Designing a minibinder against a Pseudomonas antitoxin

A tryptophan on one of the target's helices was the landmark of this site, with leucines and isoleucines nearby and charged side chains around them. The target was the antitoxin component of a Pseudomonas toxin-antitoxin system, from the TIGR02293 family, or possibly one domain of it.

Target sequence: MSSSRQAQQFCSDSSSPLEALLNGREAASGSYSVYKLVESLTFDDLARMARAADESRESQMVAAVLGVSPSTVRRRFKHPGKLLNPDQGGRALRFSQVLTKAQDILGDRLTASRWFFEPAIGLGGEAPARLLLNPFGYELVVDLMTRIEYGVYH

Starting binder, 73 residues: SDDDFENLTEEELAELAEEEAEGGTPASAFAAYKRLFRHTKRKAKEAGGPTEKQRELLIYAMDSIEYFKKKLQ

Backbone model:
Amino acid sequence: MSSSRQAQQFCSDSSSPLEALLNGREAASGSYSVYKLVESLTFDDLARMARAADESRESQMVAAVLGVSPSTVRRRFKHPGKLLNPDQGGRALRFSQVLTKAQDILGDRLTASRWFFEPAIGLGGEAPARLLLNPFGYELVVDLMTRIEYGVYH
Amino acid sequence: SDDDFENLTEEELAELAEEEAEGGTPASAFAAYKRLFRHTKRKAKEAGGPTEKQRELLIYAMDSIEYFKKKLQ
Repeated sequence: MSSSRQAQQFCSDSSSPLEALLNGREAASGSYSVYKLVESLTFDDLARMARAADESRESQMVAAVLGVSPSTVRRRFKHPGKLLNPDQGGRALRFSQVLTKAQDILGDRLTASRWFFEPAIGLGGEAPARLLLNPFGYELVVDLMTRIEYGVYH
Repeated sequence: SDDDFENLTEEELAELAEEEAEGGTPASAFAAYKRLFRHTKRKAKEAGGPTEKQRELLIYAMDSIEYFKKKLQ
């Protein structure tokens, strides 16, 4: 059915947030490979991921991932090749994974983006974007998405 | 019947799901929200993309599916 399940969705016209972040890099499959991938991520990779998720919220998405003010985001646009620090890189990867799965489940980029920034009942009234700034909040979002995927598809 | 729900609007399906949430079982509510989600997603795809109301319904149904599935466990 797919190159996991969505082979006919290889069209790159609207890259997923994960594909946009990776920019042709191979997806990592082991802990060390993920570590090395995260260390390679730049601000430009993050900005590209954010545009793939929702162009109208690029700065908001970038600021959330970086944990910085909007004015800091604007200054970072001047240095697109600068590496993310390890915490930012890890967050960028995990945001991209959550957004990519949400787009698959909800069927639409803007619906996924709206969900990402709006309070969710399954998250105790917190937005996914807010929880993803906290390592324990991230685990809650991943667990939620896993259960949603099985519930929707099974 | 097997296609009784195919002729209902998204709002009618949402009302039925809410009725099941209030007076049904977790299993019946779960099934009702899955119908709402799938129906709304199909309609949005046929229309070339969701309306804002359909986006609301998709998110609402998705959250409700998870909530009631968790109650089955």

All structures and binding effects here were computed rather than measured, and they may be mistaken.

The tryptophan was the target's W115, and the binder faced the site with its third and fourth helices. Every target residue discussed is numbered above 100, and lower numbers belong to the binder. Each candidate was made from the best design so far, the incumbent, and compared with it.

1. R55Q, in the fourth helix, ranked better. The arginine had formed a salt bridge with the target's D108, rested against L110 and T111, and hydrogen-bonded to T111. Glutamine still lay against T111 and now hydrogen-bonded to R114, so a neutral amide may have suited a spot so near a positive charge. Elsewhere, K41 gained a hydrogen bond to Y153, while R38 lost its bond to the V152 backbone and E52 its salt bridge with R114. The candidate became the incumbent.

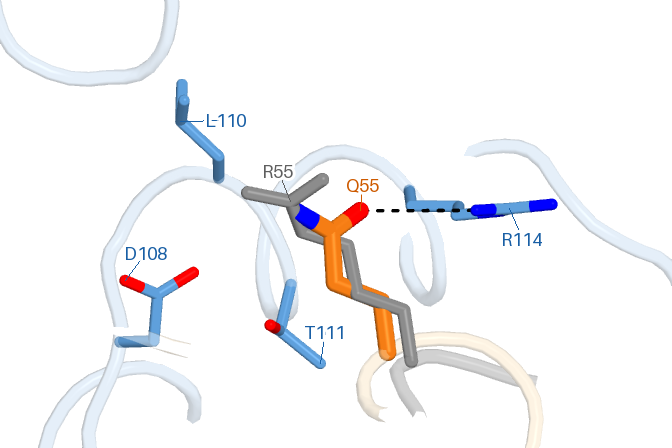
R55Q near the target's D108, L110, T111 and R114, with the old side chain gray, the new one orange and target residues blue. Only one of the repeated predictions is pictured each time, with dashes for its possible hydrogen bonds; the text goes by what most predictions agree on, which may be fewer bonds.

2. With F30L, in the third helix, predicted binding was far weaker. The phenylalanine had only grazed the target's G151, yet with leucine the complex could not be modelled reliably. So slight a contact did not explain the loss, and perhaps the ring supported the binder's own fold. F30 stayed.

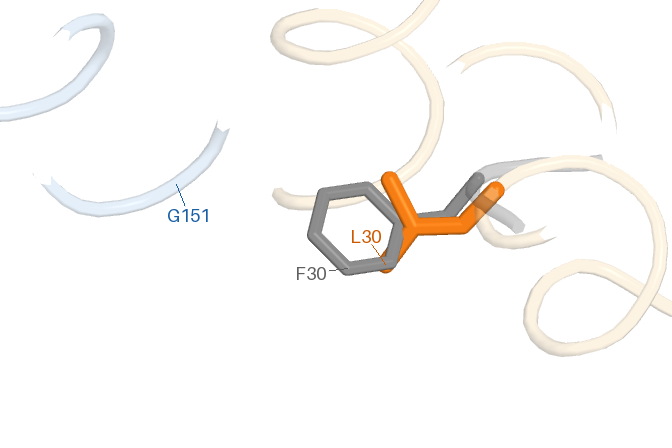
F30L beside the target's G151.

3. K69R raised computed binding and was kept. Lysine, late in the fourth helix, had hardly reached the target's Y150 and G151, whereas arginine lay against R147. Both are positive, but the flat ends of arginines can stack, which may have offset the repulsion. The binder's K70 also ceased to sit close to R147.

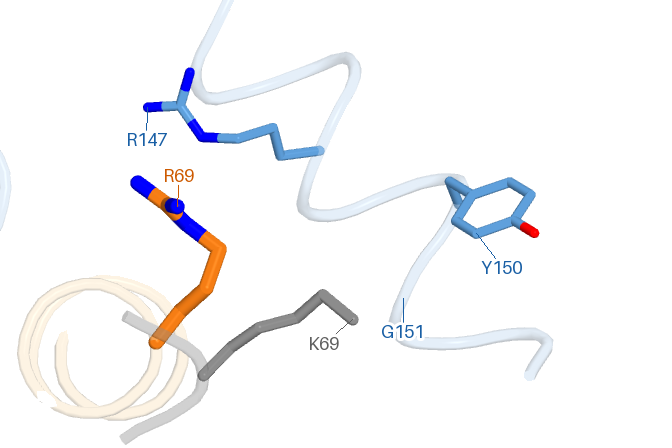
K69R with the target's R147, Y150 and G151.

4. E52D was superior by the score and joined the incumbent. Near the start of the fourth helix, glutamate had by now only a glancing contact with the target's R114. With the shorter aspartate, the binder's backbone hydrogen-bonded to R114, suggesting that this end of the helix had settled more favorably.

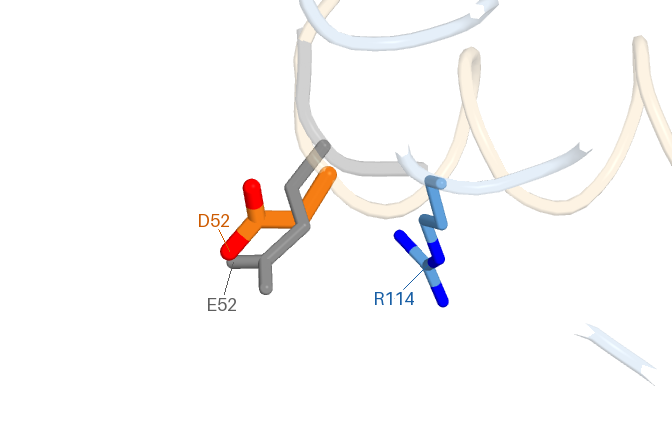
E52D next to the target's R114.

5. At the same position, D52N ranked worse. Asparagine, similar in size but uncharged, just brushed R114, and the backbone hydrogen bond disappeared. K34 and R38 also lost their bonds to the target's backbone at G151 and V152, and M62 came away from I105. Taken with the glutamate result, this suggested that both shortness and negative charge helped, and D52 remained.

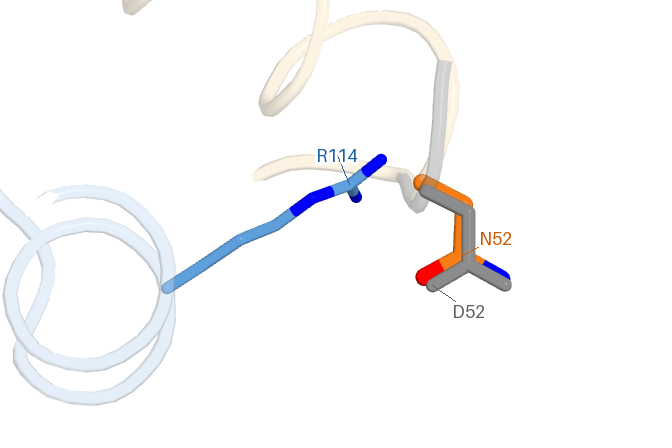
D52N and the target's R114.

6. Y60K gave stronger predicted binding and was carried forward. Neither tyrosine nor lysine at this fourth-helix position made lasting contact with the target, so the contacts offered no explanation. An effect on the binder's own helix or overall charge was possible.

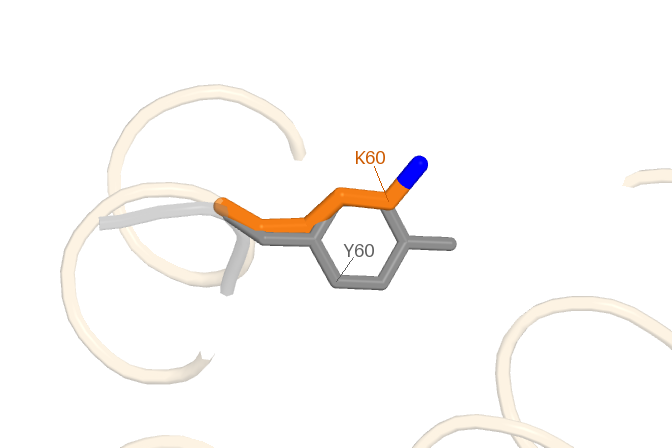
Y60K, with no target residue near enough to be drawn.

7. M62F and R69D came together, and computed binding went down. Phenylalanine touched the same hydrophobic target residues as methionine had: I105, L106, W115 and I148. Aspartate replaced the like-charge pairing at R147 with a salt bridge, while I65 gained contact with V152 and E66 with I148. These seemingly attractive contacts did not account for the decline. The rigid ring may have fitted less well, but neither mutation was tested alone, and both were dropped.

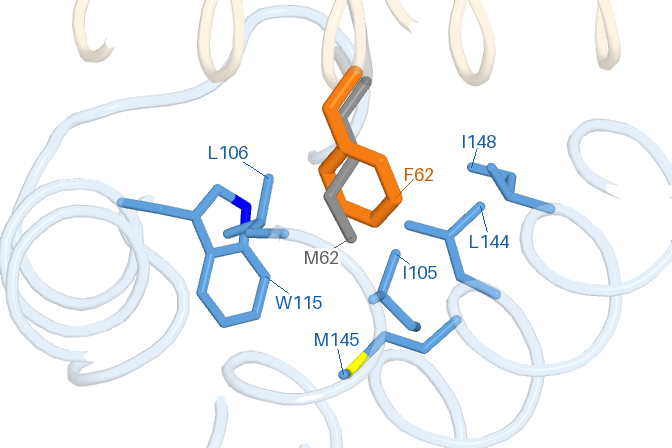
M62F among the target's I105, L106, W115, L144, M145 and I148.

8. D63I was inferior by the score. From the middle of the fourth helix, aspartate had nestled against A120 and I121 in a target loop and hydrogen-bonded to the backbone of I121 and G122. Isoleucine's side chain cannot form such bonds, which probably explained why it held no stable contact. E66 shifted from G122 to I148, I65 left I148, and K41 lost its bond to the D104 backbone. The incumbent stood.

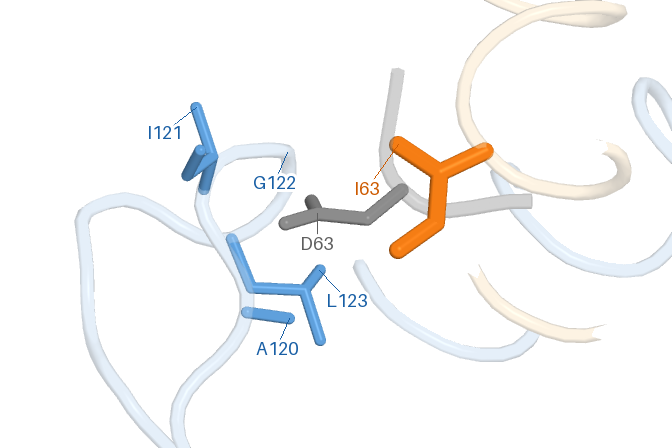
D63I beside the target's A120, I121, G122 and L123.

9. E56F left predicted binding about the same and was not adopted. Glutamate, in the fourth helix, had formed a salt bridge with the target's R114, which phenylalanine scarcely touched. That bridge was apparently dispensable, as ion pairs exposed to water often are.

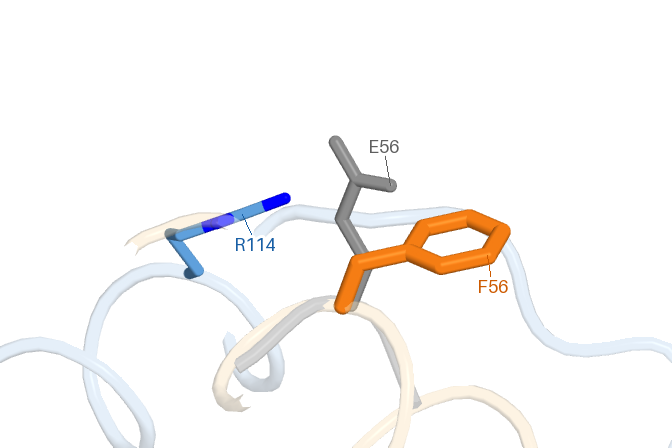
E56F near the target's R114.

10. L58F, also in the fourth helix, ranked far worse. Leucine had rested on the target's T111, and phenylalanine reached both T111 and L106. However, K41 lost contact with L106 and M62 with I105. The larger ring may have won its place by displacing its neighbors, and leucine was retained.

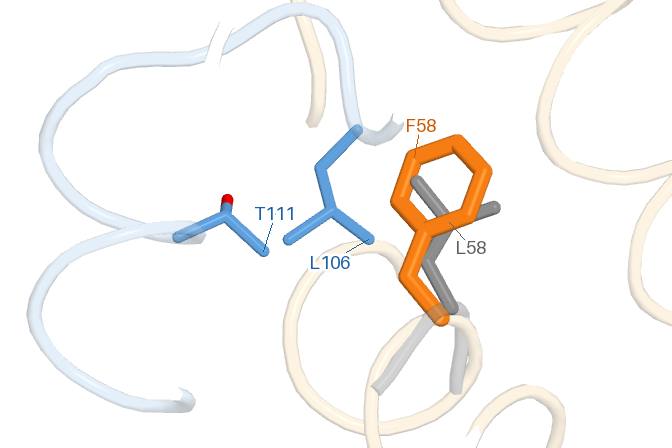
L58F with the target's L106 and T111, the old binder overlaid on the new pose.

11. Computed binding fell steeply with K41W. From the third helix, lysine had hydrogen-bonded to the target's backbone at D104 and I105 and lain along L106. Backbone carbonyls near a helix end are natural partners for a lysine, and losing those bonds was a likely cost. Tryptophan merely leaned on G107, while D52 lost its bond to R114 and L58 its contact with T111. The mutation was discarded.

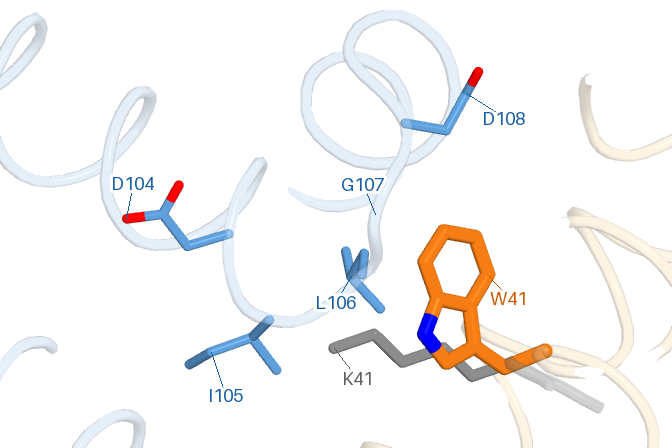
K41W alongside the target's D104, I105, L106, G107 and D108.

12. M62H was far inferior by the score. Methionine had sat among the target's I105, L106, W115 and I148, but histidine yielded no trustworthy model of the complex. A polar ring was plausibly a poor substitute for a flexible, oily chain in this patch, and M62 stayed.

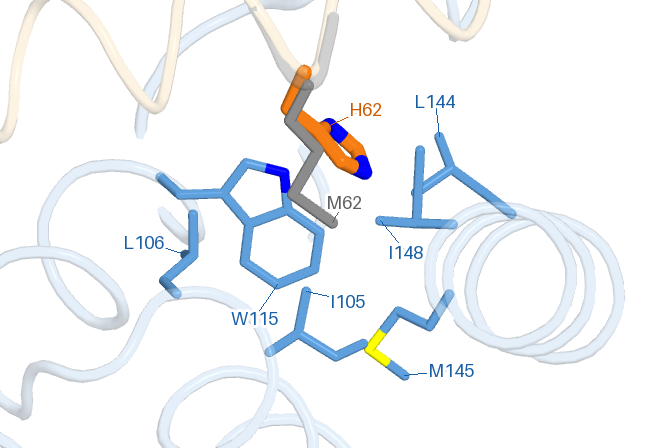
M62H overlaid on the earlier design's pose, among the target's I105, L106, W115, L144, M145 and I148.

13. The pair M62R and Y67F made predicted binding far weaker. Methionine had occupied the hydrophobic patch and tyrosine had rested on the target's I121, but the candidate had no dependable placement. Burying a charge seemed a likelier cause than removing a hydroxyl, although the pair could not settle that. Neither was kept.

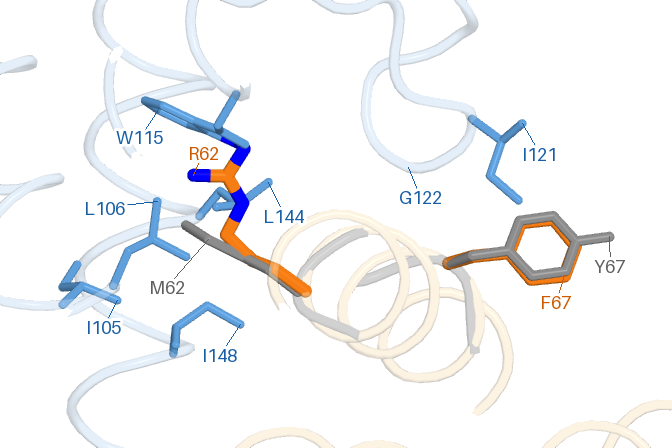
M62R and Y67F overlaid on the earlier design's pose, with the target's I105, L106, W115, I121, G122, L144 and I148.

14. R38H, in the third helix, ranked about level with the incumbent. Arginine had no persistent target contact at this stage, whereas histidine hydrogen-bonded to the V152 backbone and lay against V152 and Y153. F30, I65 and E66 also gained contacts, but K41 lost its bond to D104, M62 left I105 and D63 left A120. Gains and losses may have cancelled, and R38 remained.

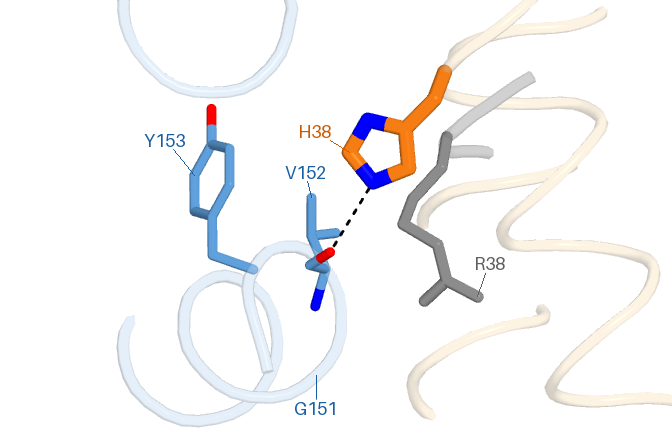
R38H by the target's G151, V152 and Y153.

15. With D63N, computed binding was essentially unchanged. Asparagine gave up aspartate's bonds to the target's backbone at I121 and G122, but stayed against A120 and hydrogen-bonded to W115. Set beside the isoleucine result, this suggested that a small hydrogen-bonding group mattered more here than charge. The incumbent kept D63.

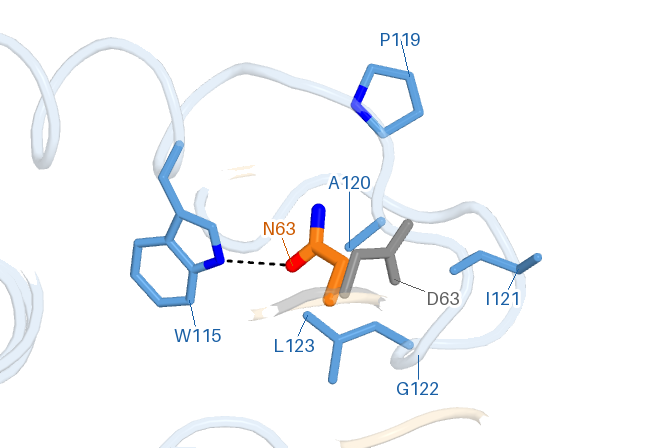
D63N with the target's W115, P119, A120, I121, G122 and L123.

16. I59F together with E66M ranked far worse. In the fourth helix, isoleucine had covered the target's T111, R114 and W115, while glutamate had touched G122 and L144 and formed a salt bridge with R147. No credible bound arrangement emerged for the candidate. Crowding by the ring, loss of the bridge, or both could have been responsible, and both mutations were set aside.

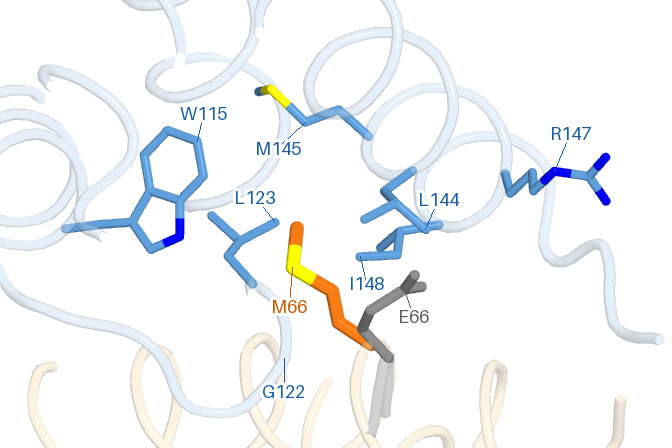
E66M amid the target's W115, G122, L123, L144, M145, R147 and I148.

17. E56K and K70Q together strengthened predicted binding. K56 lay against the target's R114 despite their like charges, and D52 traded its backbone hydrogen bond for a salt bridge with R114, taking over that role from E56. Q70 bonded to the G122 backbone just as lysine had. Neither mutation could be credited alone, and both entered the incumbent.

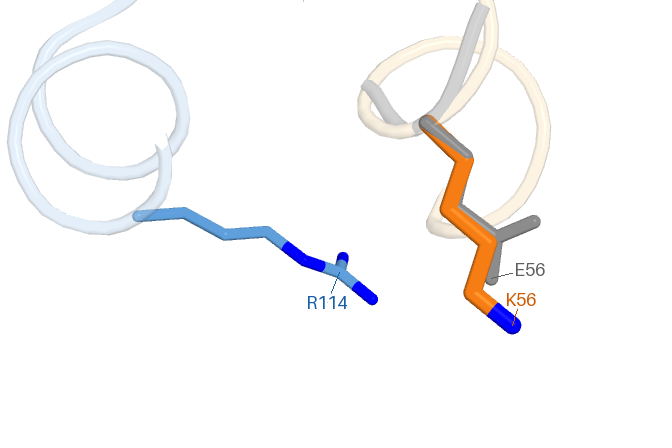
E56K against the target's R114.

18. P50Q with R69Y was roughly equal by the score. In the loop before the fourth helix, glutamine kept proline's contact with the target's D108 and added hydrogen bonds to T111 and the L106 backbone. Tyrosine lay on R147 without arginine's like charge, but L58 lost touch with T111. The new bonds brought no net predicted gain, and neither mutation was retained.

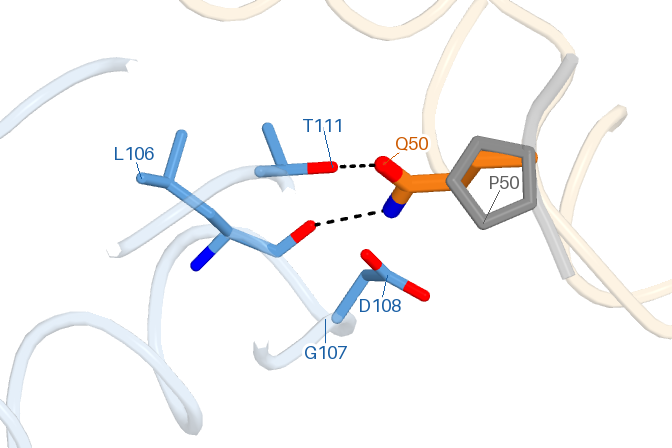
P50Q near the target's L106, G107, D108 and T111.

The best design overall was candidate 17, carrying E52D, R55Q, E56K, Y60K, K69R and K70Q. It ranked far better than the start, and its interface was predicted with confidence.

Final binder: SDDDFENLTEEELAELAEEEAEGGTPASAFAAYKRLFRHTKRKAKEAGGPTDKQQKLLIKAMDSIEYFRQKLQ

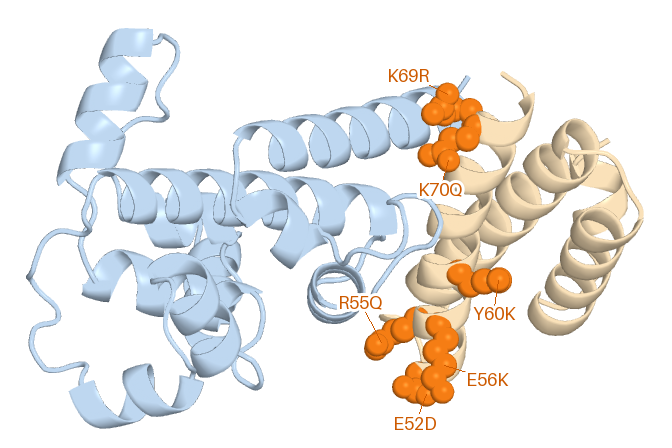
The final complex, with the target pale blue, the binder pale orange and side chains that differ from the start as orange spheres.

For this target, the predictions favored a hydrophobic center, with flexible M62 against I105, L106, W115 and I148. It was flanked by L58 and I59, and by F37 and I65, which were never varied. Around it, they favored lysine at 41 for the target's backbone, a small hydrogen-bonding side chain at 63, and a short acid at 52 with neutral glutamine at 55 near R114. Beside R147, arginine was preferred to lysine at 69, and E66 supplied a salt bridge, though its worth was never isolated.

The predictions argued against bulky rings at 41 and 58, polar or charged groups at 62, isoleucine at 63, and shrinking F30 to leucine. Extra contacts and salt bridges were unreliable guides, and the computed gains all came from polar substitutions that left the hydrophobic center in place.